Client: How does a small protein hold on to a mostly helical surface where greasy side chains lie among charged ones? My target is a winged helix-turn-helix transcriptional regulator from Cryptosporangium.

The target sequence is: MLSETPDEDACAQVLGVISRIGNKWTMLVLGRLRTGPRHFGELRRSVTGISHRMLTLTLRDLEADGFVTRRADPPHVKYALTERGVRMLDSVLALAAIAIDKK

The starting minibinder, 63 residues long, is: EEEEEEVNGFTKREYIFSTAAIIFFLMREFAEKRGIELSKEDKEEIADFALEVAERMYRRLRA

Modelled complex:
């Protein structure tokens, strides 16, 4: 692999986002939050195969990029989609609809 | 789909779709932030572009 010659500022920004959230854990976690806020344990149990560490990192990245927020739910926290997170899921569904429609 | 070369725990098709969805979202968001309204046809063009870019990125990961 040749490699990391990021001549394109826009391409590099897109690759950065893809690198942080373009993996299966991110998409599965977003999907699980579609129906409402969830505690960490609920998410971990619902996303088959995710480790505690991976879910922690995934939620942190999603929060940092503005797709997920934490809400206080004492003595715990719930994770919920932000408006940007909802728009990301809408874009996933819209892309799927376009792909089925064929180009 | 029968071919199963995994990237980040995804098959080829899952990787390409996931990557394209992110590109598609970012392009729509950039247009919105700049006050550019996207017609239905514009969104379809952006979606096609995002899928093409995602496929090219997949091929580069294999090279």
């Amino acid at each position: 692999m040749l490699s990391e010659t990021p001549d394109e500022d826009a391409c590099a920004q897109v690759l950065g986002v893809i690198s942080r959230i373009g993996n299966k854990w991110t998409m599965l976690v977003l999907g699980r939050l579609r129906t409402g806020p969830r505690h960490f344990g609920e998410l971990r149990r619902s996303v088959t195969g995710i480790s505690h560490r991976m879910l922690t990192l995934t939620l942190r990245d999603l929060e940092a990029d503005g797709f997920v927020t934490r809400r206080a739910d004492p003595p715990h926290v719930k994770y919920a989609l932000t408006e940007r997170g909802v728009r990301m899921l809408d874009s996933v569904l819209a892309l799927a609809a376009i792909a089925i429609d064929k180009k | 789909e029968e071919e199963e070369e995994e990237v980040n725990g995804f098959t080829k098709r899952e990787y390409i779709f996931s990557t394209a969805a992110i590109i598609f979202f970012l392009m729509r968001e950039f247009a919105e932030k700049r006050g550019i309204e996207l017609s239905k046809e514009d969104k379809e063009e952006i979606a096609d572009f995002a899928l093409e870019v995602a496929e090219r990125m997949y091929r580069r990961l294999r090279a």

Consultant: It has to bury nonpolar surface without stranding polar groups away from water. All the structures and binding outcomes here are computed, with no measured affinities behind them. Each round mutates the binder's parent sequence, meaning the best design so far, and is judged against it.

Client: What does S18W do? Ser18, in the binder's first helix, rests against the target's Met27.

Consultant: It brings a large predicted gain and is carried forward. Trp18 contacts the target's Gly22, Met27, Leu30, Met88 and Val92, and hydrogen-bonds to the backbone of Ile21. The indole probably fills a hollow that serine leaves empty while satisfying its own NH. The binder's loop residue Asn8 also picks up contacts with target residues 22 to 24.

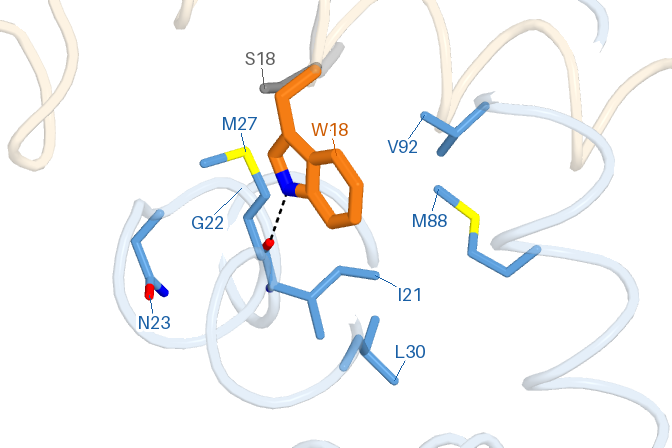
S18W beside target Ile21, Met27, Leu30, Met88 and Val92, with the old side chain gray, the new one orange and target residues blue. Only one of the repeated predictions is pictured each time, with dashes for its possible hydrogen bonds; only those that persist from model to model count as bonds in the text.

Client: And E29K? Glu29, in the same helix, forms salt bridges with the target's Arg84 and Arg87.

Consultant: The modelled interface deteriorates sharply, so the parent sequence stays. The binder no longer has a reliably predicted placement. Reversing the charge probably turns attraction to those arginines into repulsion.

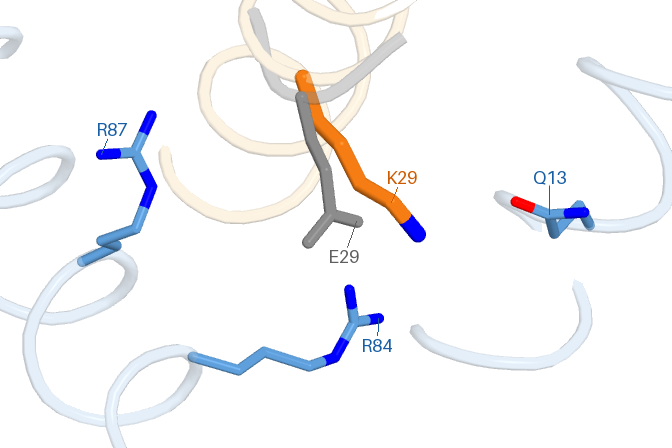
E29K with target Gln13, Arg84 and Arg87.

Client: Take E14Y+A20V, both in the first helix. Glu14 pairs with the target's Lys24, and Ala20 grazes its Leu95.

Consultant: This is predicted to impair binding severely and is dropped. Tyr14 finds no stable partner. Val20 packs against Leu95, but the binder's Leu51 loses that contact and Trp18 loses target Val92. The missing salt bridge, crowding by valine, or both could be responsible.

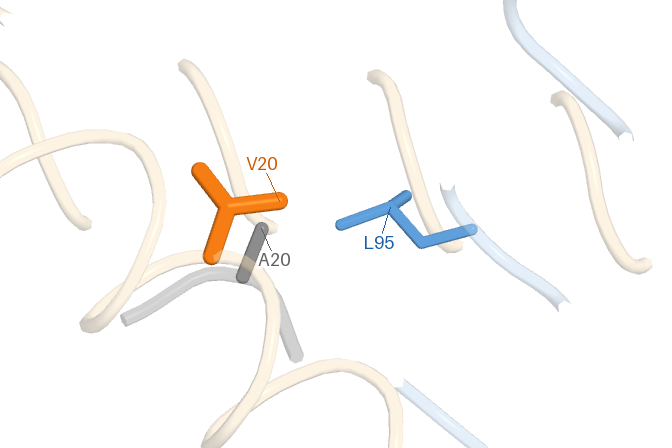
A20V beside target Leu95.

Client: What about E14K+L26I? It changes the same glutamate, along with Leu26, which lies against the target's Val14 and Val17.

Consultant: That is a predicted loss, and the parent sequence stands. Ile26 keeps both valine contacts, whereas Lys14 makes no lasting contact. Losing the attraction to target Lys24 is the likelier cause, though the mutations are not separated.

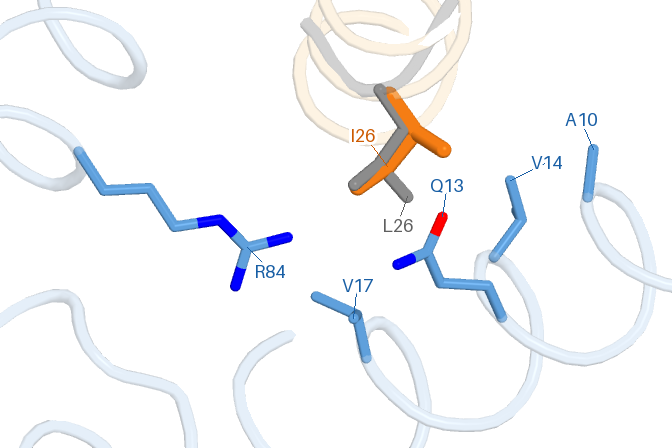
L26I near target Val14 and Val17.

Client: In the binder's second helix, Lys43 brushes the target's Ile98 and Leu51 packs against its Leu95. How does K43L+L51F fare?

Consultant: The modelled interface improves, and both mutations join the parent sequence. Leu43 still only brushes Ile98, and Phe51 stays on Leu95. Elsewhere, the binder's Glu44 reaches target Lys102 and its Met57 reaches Leu15. The larger ring may fill space better, but this round cannot assign the credit.

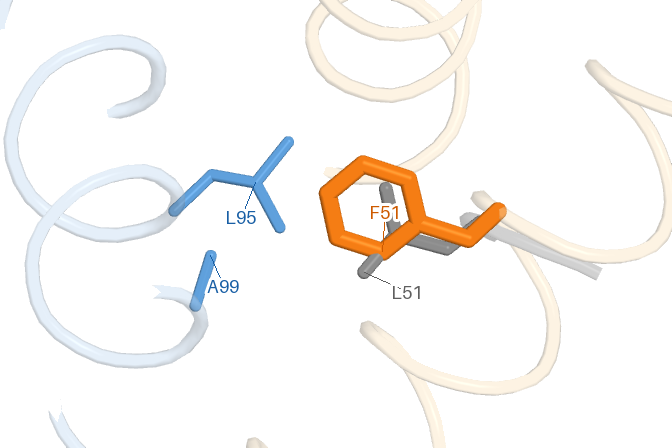
L51F with target Leu95 and Ala99.

Client: Does T19I matter? Thr19, in the first helix, sits on the target's Ile18.

Consultant: Predicted binding is essentially unchanged, so it is not adopted. Ile19 keeps Ile18 and adds target Gly22, but the binder's Ile22 loses Ile18 and its Glu44 loses Lys102. The gains and losses may simply cancel.

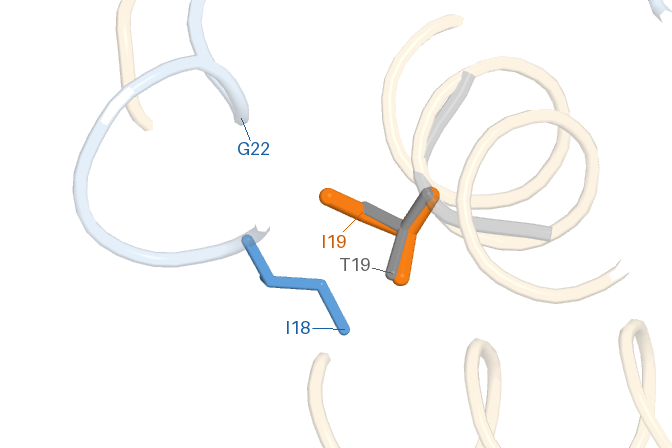
T19I with target Ile18 and Gly22.

Client: And T19I+A20G+F30M? Besides Thr19 on target Ile18, that changes Ala20, at the edge of target Leu95, and Phe30, which has no regular partner.

Consultant: The prediction again stays about level, and none is kept. Ile19 makes the same exchange as before, Gly20 remains marginal to Leu95, and Met30 only skims target Ala10. These changes seem to add little useful packing.

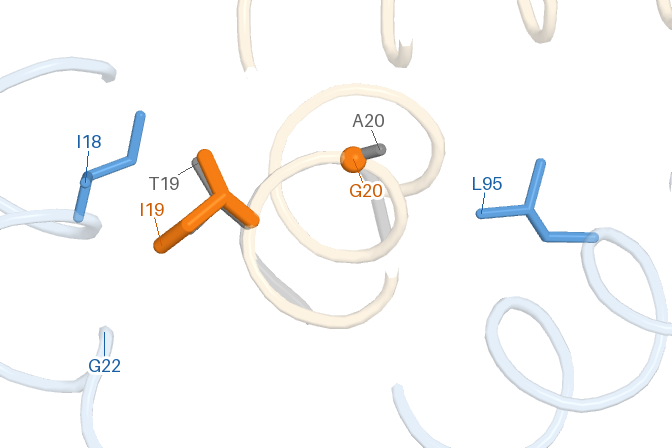
T19I+A20G near target Ile18, Gly22 and Leu95.

Client: Suppose the combination is T19I+F49K. Thr19 contacts target Ile18, while Phe49, in the second helix, has no consistent target contact.

Consultant: It is expected neither to help nor to hurt, leaving the parent sequence as it is. Ile19 again touches Ile18 and Gly22, and Lys49 finds no partner. Position 49 probably tolerates a charge because it lies outside the interface.

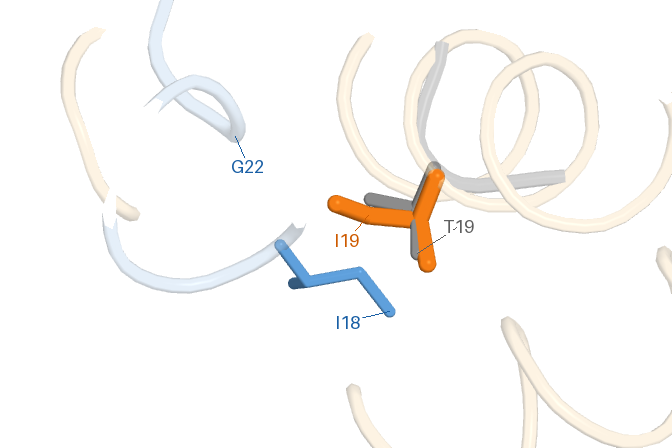
T19I beside target Ile18 and Gly22.

Client: What happens with G9Q+E14Q+F24I? The binder's loop residue Gly9 grazes target Lys24, and Glu14 pairs with that lysine. Phe24, in the first helix, covers target Ser91, Ala94, Leu95 and Ile98.

Consultant: The predicted loss is large, and the set is discarded. Ile24 retains only Leu95, Gln14 loses the salt bridge, and Gln9 remains peripheral. The binder's Asn8 also lets go of target residues 22 to 24. Isoleucine probably cannot span the ring's patch, but with several contacts disappearing together the blame is uncertain.

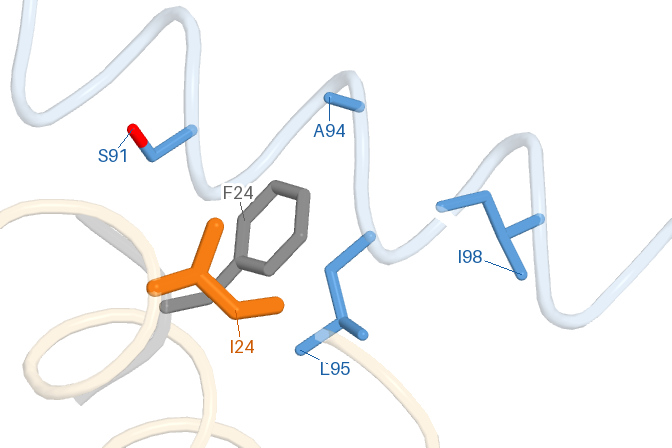
F24I with target Ser91, Ala94, Leu95 and Ile98.

Client: Consider N8G+F10L+F17Y. In the binder's loop, Asn8 hydrogen-bonds to the backbones of target Gly22 and Lys24 and touches Asn23, while Phe10 lies on Asn23, Lys24 and Met27. Helical Phe17 contacts target Val92, Leu95 and Ala96.

Consultant: Together they are expected to hurt, so they are left behind. Gly8 keeps only the backbone bond to Lys24, while Leu10 retains its partners. Tyr17 gains a hydrogen bond to the Ala96 backbone but loses Val92, and the binder's Phe24 loses target Ala94. The new bond apparently does not repay what is lost.

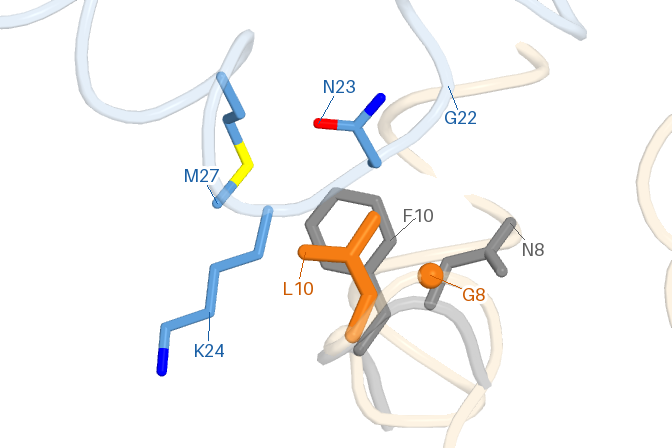
N8G+F10L near target Gly22, Asn23, Lys24 and Met27.

Client: How about V53G? Val53 is in the second helix, with no persistent target contact.

Consultant: There is no appreciable predicted change, and valine stays. Gly53 has no partner either, although the binder's Ile22 and Phe30 pick up target Val17 and Ala10. Glycine can destabilize helices, but no cost is evident here.

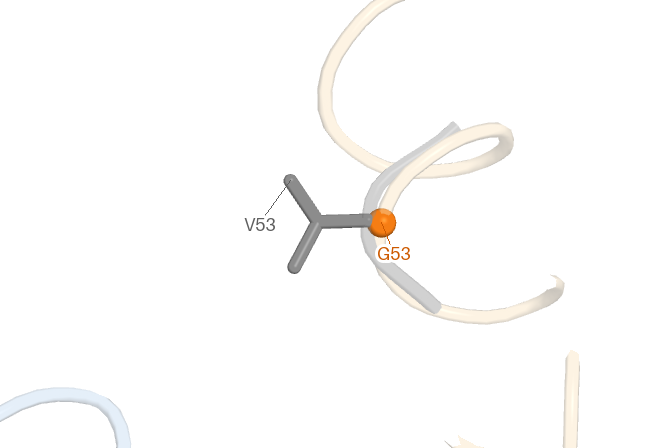
V53G, with no target residue near enough to draw.

Client: What of W18M+A21E? Trp18 bonds to the target's Ile21 backbone and nestles among Met27, Leu30, Met88 and Val92. Ala21, a turn along, also touches Val92.

Consultant: The modelled interface deteriorates badly, and the pair is rejected. No dependable bound arrangement emerges. Methionine lacks the indole's breadth and hydrogen-bond donor, while glutamate brings charge to a nonpolar spot. Either might be enough.

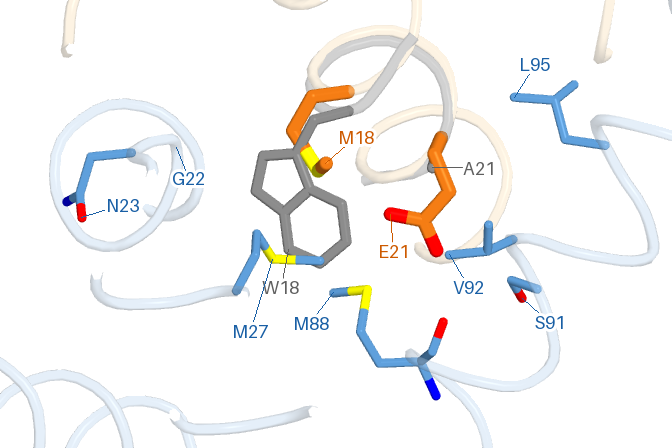
W18M+A21E with target Met27, Met88, Val92 and Leu95.

Client: And A21K+L26Y, changing Ala21 on target Val92 and Leu26 on target Val14 and Val17?

Consultant: A large predicted loss leaves the parent sequence in place. The binder's position is again uncertain. Both charges tried at 21 accompany this result, suggesting a tight nonpolar spot, but neither is tested alone, and Tyr26 may itself be too bulky.

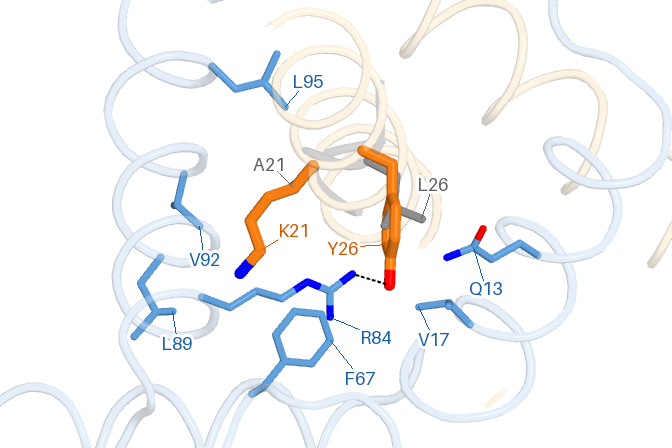
A21K+L26Y near target Val17, Arg84, Val92 and Leu95.

Client: What does F10W+F25N give? Phe10 lies on target Asn23, Lys24 and Met27. Phe25, in the first helix, contacts target Phe67, Arg84, Arg87, Met88 and Ser91.

Consultant: It is expected to hurt a great deal and is not retained. Trp10 keeps the same partners. Asn25 touches Met88 and hydrogen-bonds to Ser91, but loses Phe67 and both arginines. Removing the ring from that broad patch is the likelier cause.

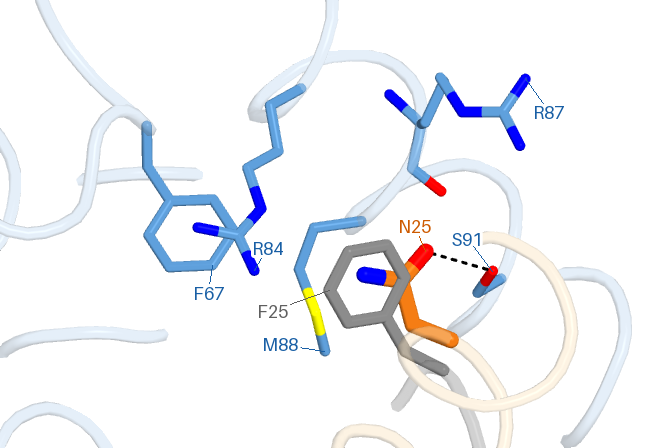
F25N with target Phe67, Arg84, Arg87, Met88 and Ser91.

Client: What follows from L43S, given Leu43's light contact with target Ile98?

Consultant: Predicted binding holds about steady, and leucine is kept. Ser43 also just brushes Ile98. The binder's Glu44 gains contact with Ile98, while its Arg28 loses a hydrogen bond to target Ser91. Since leucine seems dispensable, Phe51 probably explains the earlier predicted gain from K43L+L51F.

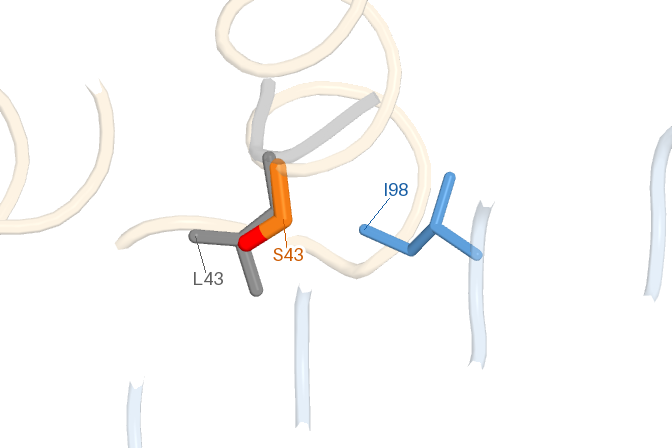
L43S beside target Ile98.

Client: How does E1S+A20G+F49M compare? Glu1, at the binder's tip, and Phe49 have no settled target contacts, and Ala20 grazes target Leu95.

Consultant: It is predicted to improve binding, and all three enter the parent sequence. Ser1 and Met49 have no steady partners, and Gly20 still only grazes Leu95, so the contacts do not explain the result. A20G also appears in an earlier neutral combination, and no single mutation can be credited.

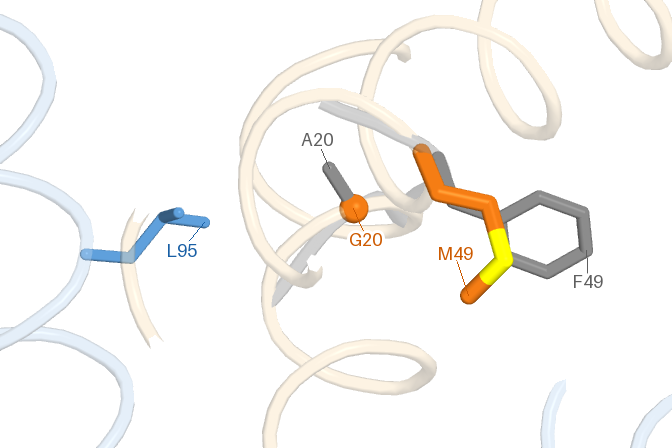
A20G+F49M, with target Leu95 drawn.

Client: What about I23W+R28G+E44D? In the first helix, Ile23 packs against target Ile18 and Arg28 hydrogen-bonds to target Ser91. In the second, Glu44 touches target Lys102.

Consultant: The combination is predicted to impair binding greatly and is set aside. Trp23 contacts Val14 instead of Ile18, Gly28 loses the hydrogen bond, and Asp44 merely skims Ile98. Bulk, helix flexibility and shortened reach could each contribute. The lost Ser91 bond alone seems insufficient, since it also disappears with L43S.

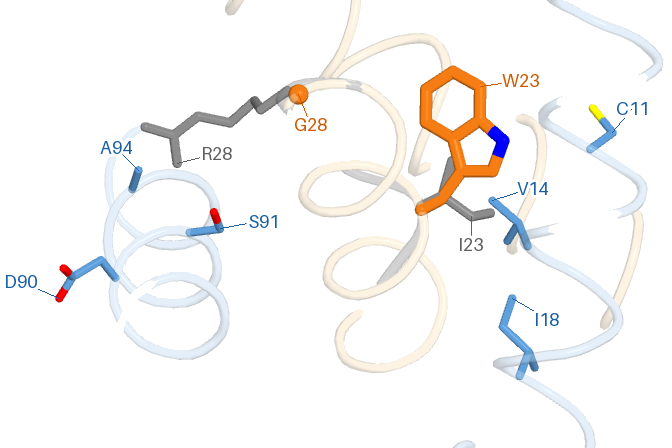
I23W+R28G near target Val14, Ile18, Asp90 and Ser91.

Client: And E5K+V53G? Neither Glu5, in the binder's opening loop, nor Val53 has a stable target contact.

Consultant: The modelled interface is neither better nor worse, so the parent sequence is unchanged. Lys5 and Gly53 remain without partners. Unlike at position 29, this charge reversal involves no salt bridge to the target, which probably explains the tolerance.

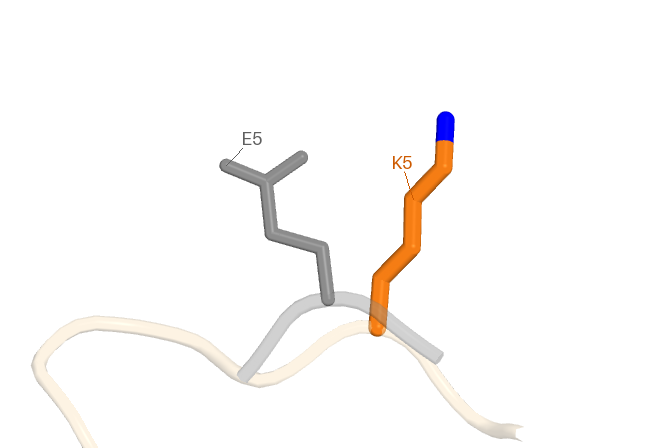
E5K, with no target residue close enough to show.

Client: Which design comes out best overall?

Consultant: The one carrying E1S+S18W+A20G+K43L+F49M+L51F. Its modelled interface is confident, and it shows a large predicted gain over the start.

Its sequence is: SEEEEEVNGFTKREYIFWTGAIIFFLMREFAEKRGIELSKEDLEEIADMAFEVAERMYRRLRA

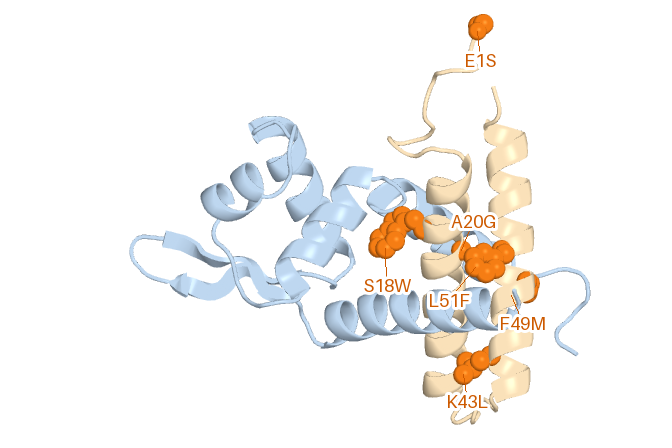
The final complex, with the target pale blue, the binder pale orange and side chains that differ from the start as orange spheres.

Client: So what does this target want from a binder?

Consultant: The predictions favor a nonpolar helical face bordered by complementary charges. The clearest single-mutation evidence supports binder Trp18, which reaches target Met27, Leu30, Met88 and Val92 while bonding to the Ile21 backbone, and Glu29, which pairs with Arg84 and Arg87.

Combined mutations suggest keeping aromatic rings at binder position 24, along target Ser91 to Ile98, at 25, near Phe67 and the arginines, and at 51, on Leu95. Phe17 packs against that leucine too. They also favor a small nonpolar residue at 21, glutamate at 14 for target Lys24, and Asn8 against the target's loop. The binder's aliphatic Ile22, Ile23 and Leu26 cover the target's Val14 to Ile21 stretch.

The predictions argue against a positive charge at 29 and, less directly, against removing the acid at 14, putting charge at 21, or shrinking the rings at 18, 24 and 25. Positions 5, 43, 49 and 53 look tolerant, and an added contact, as at 19, need not bring a predicted gain.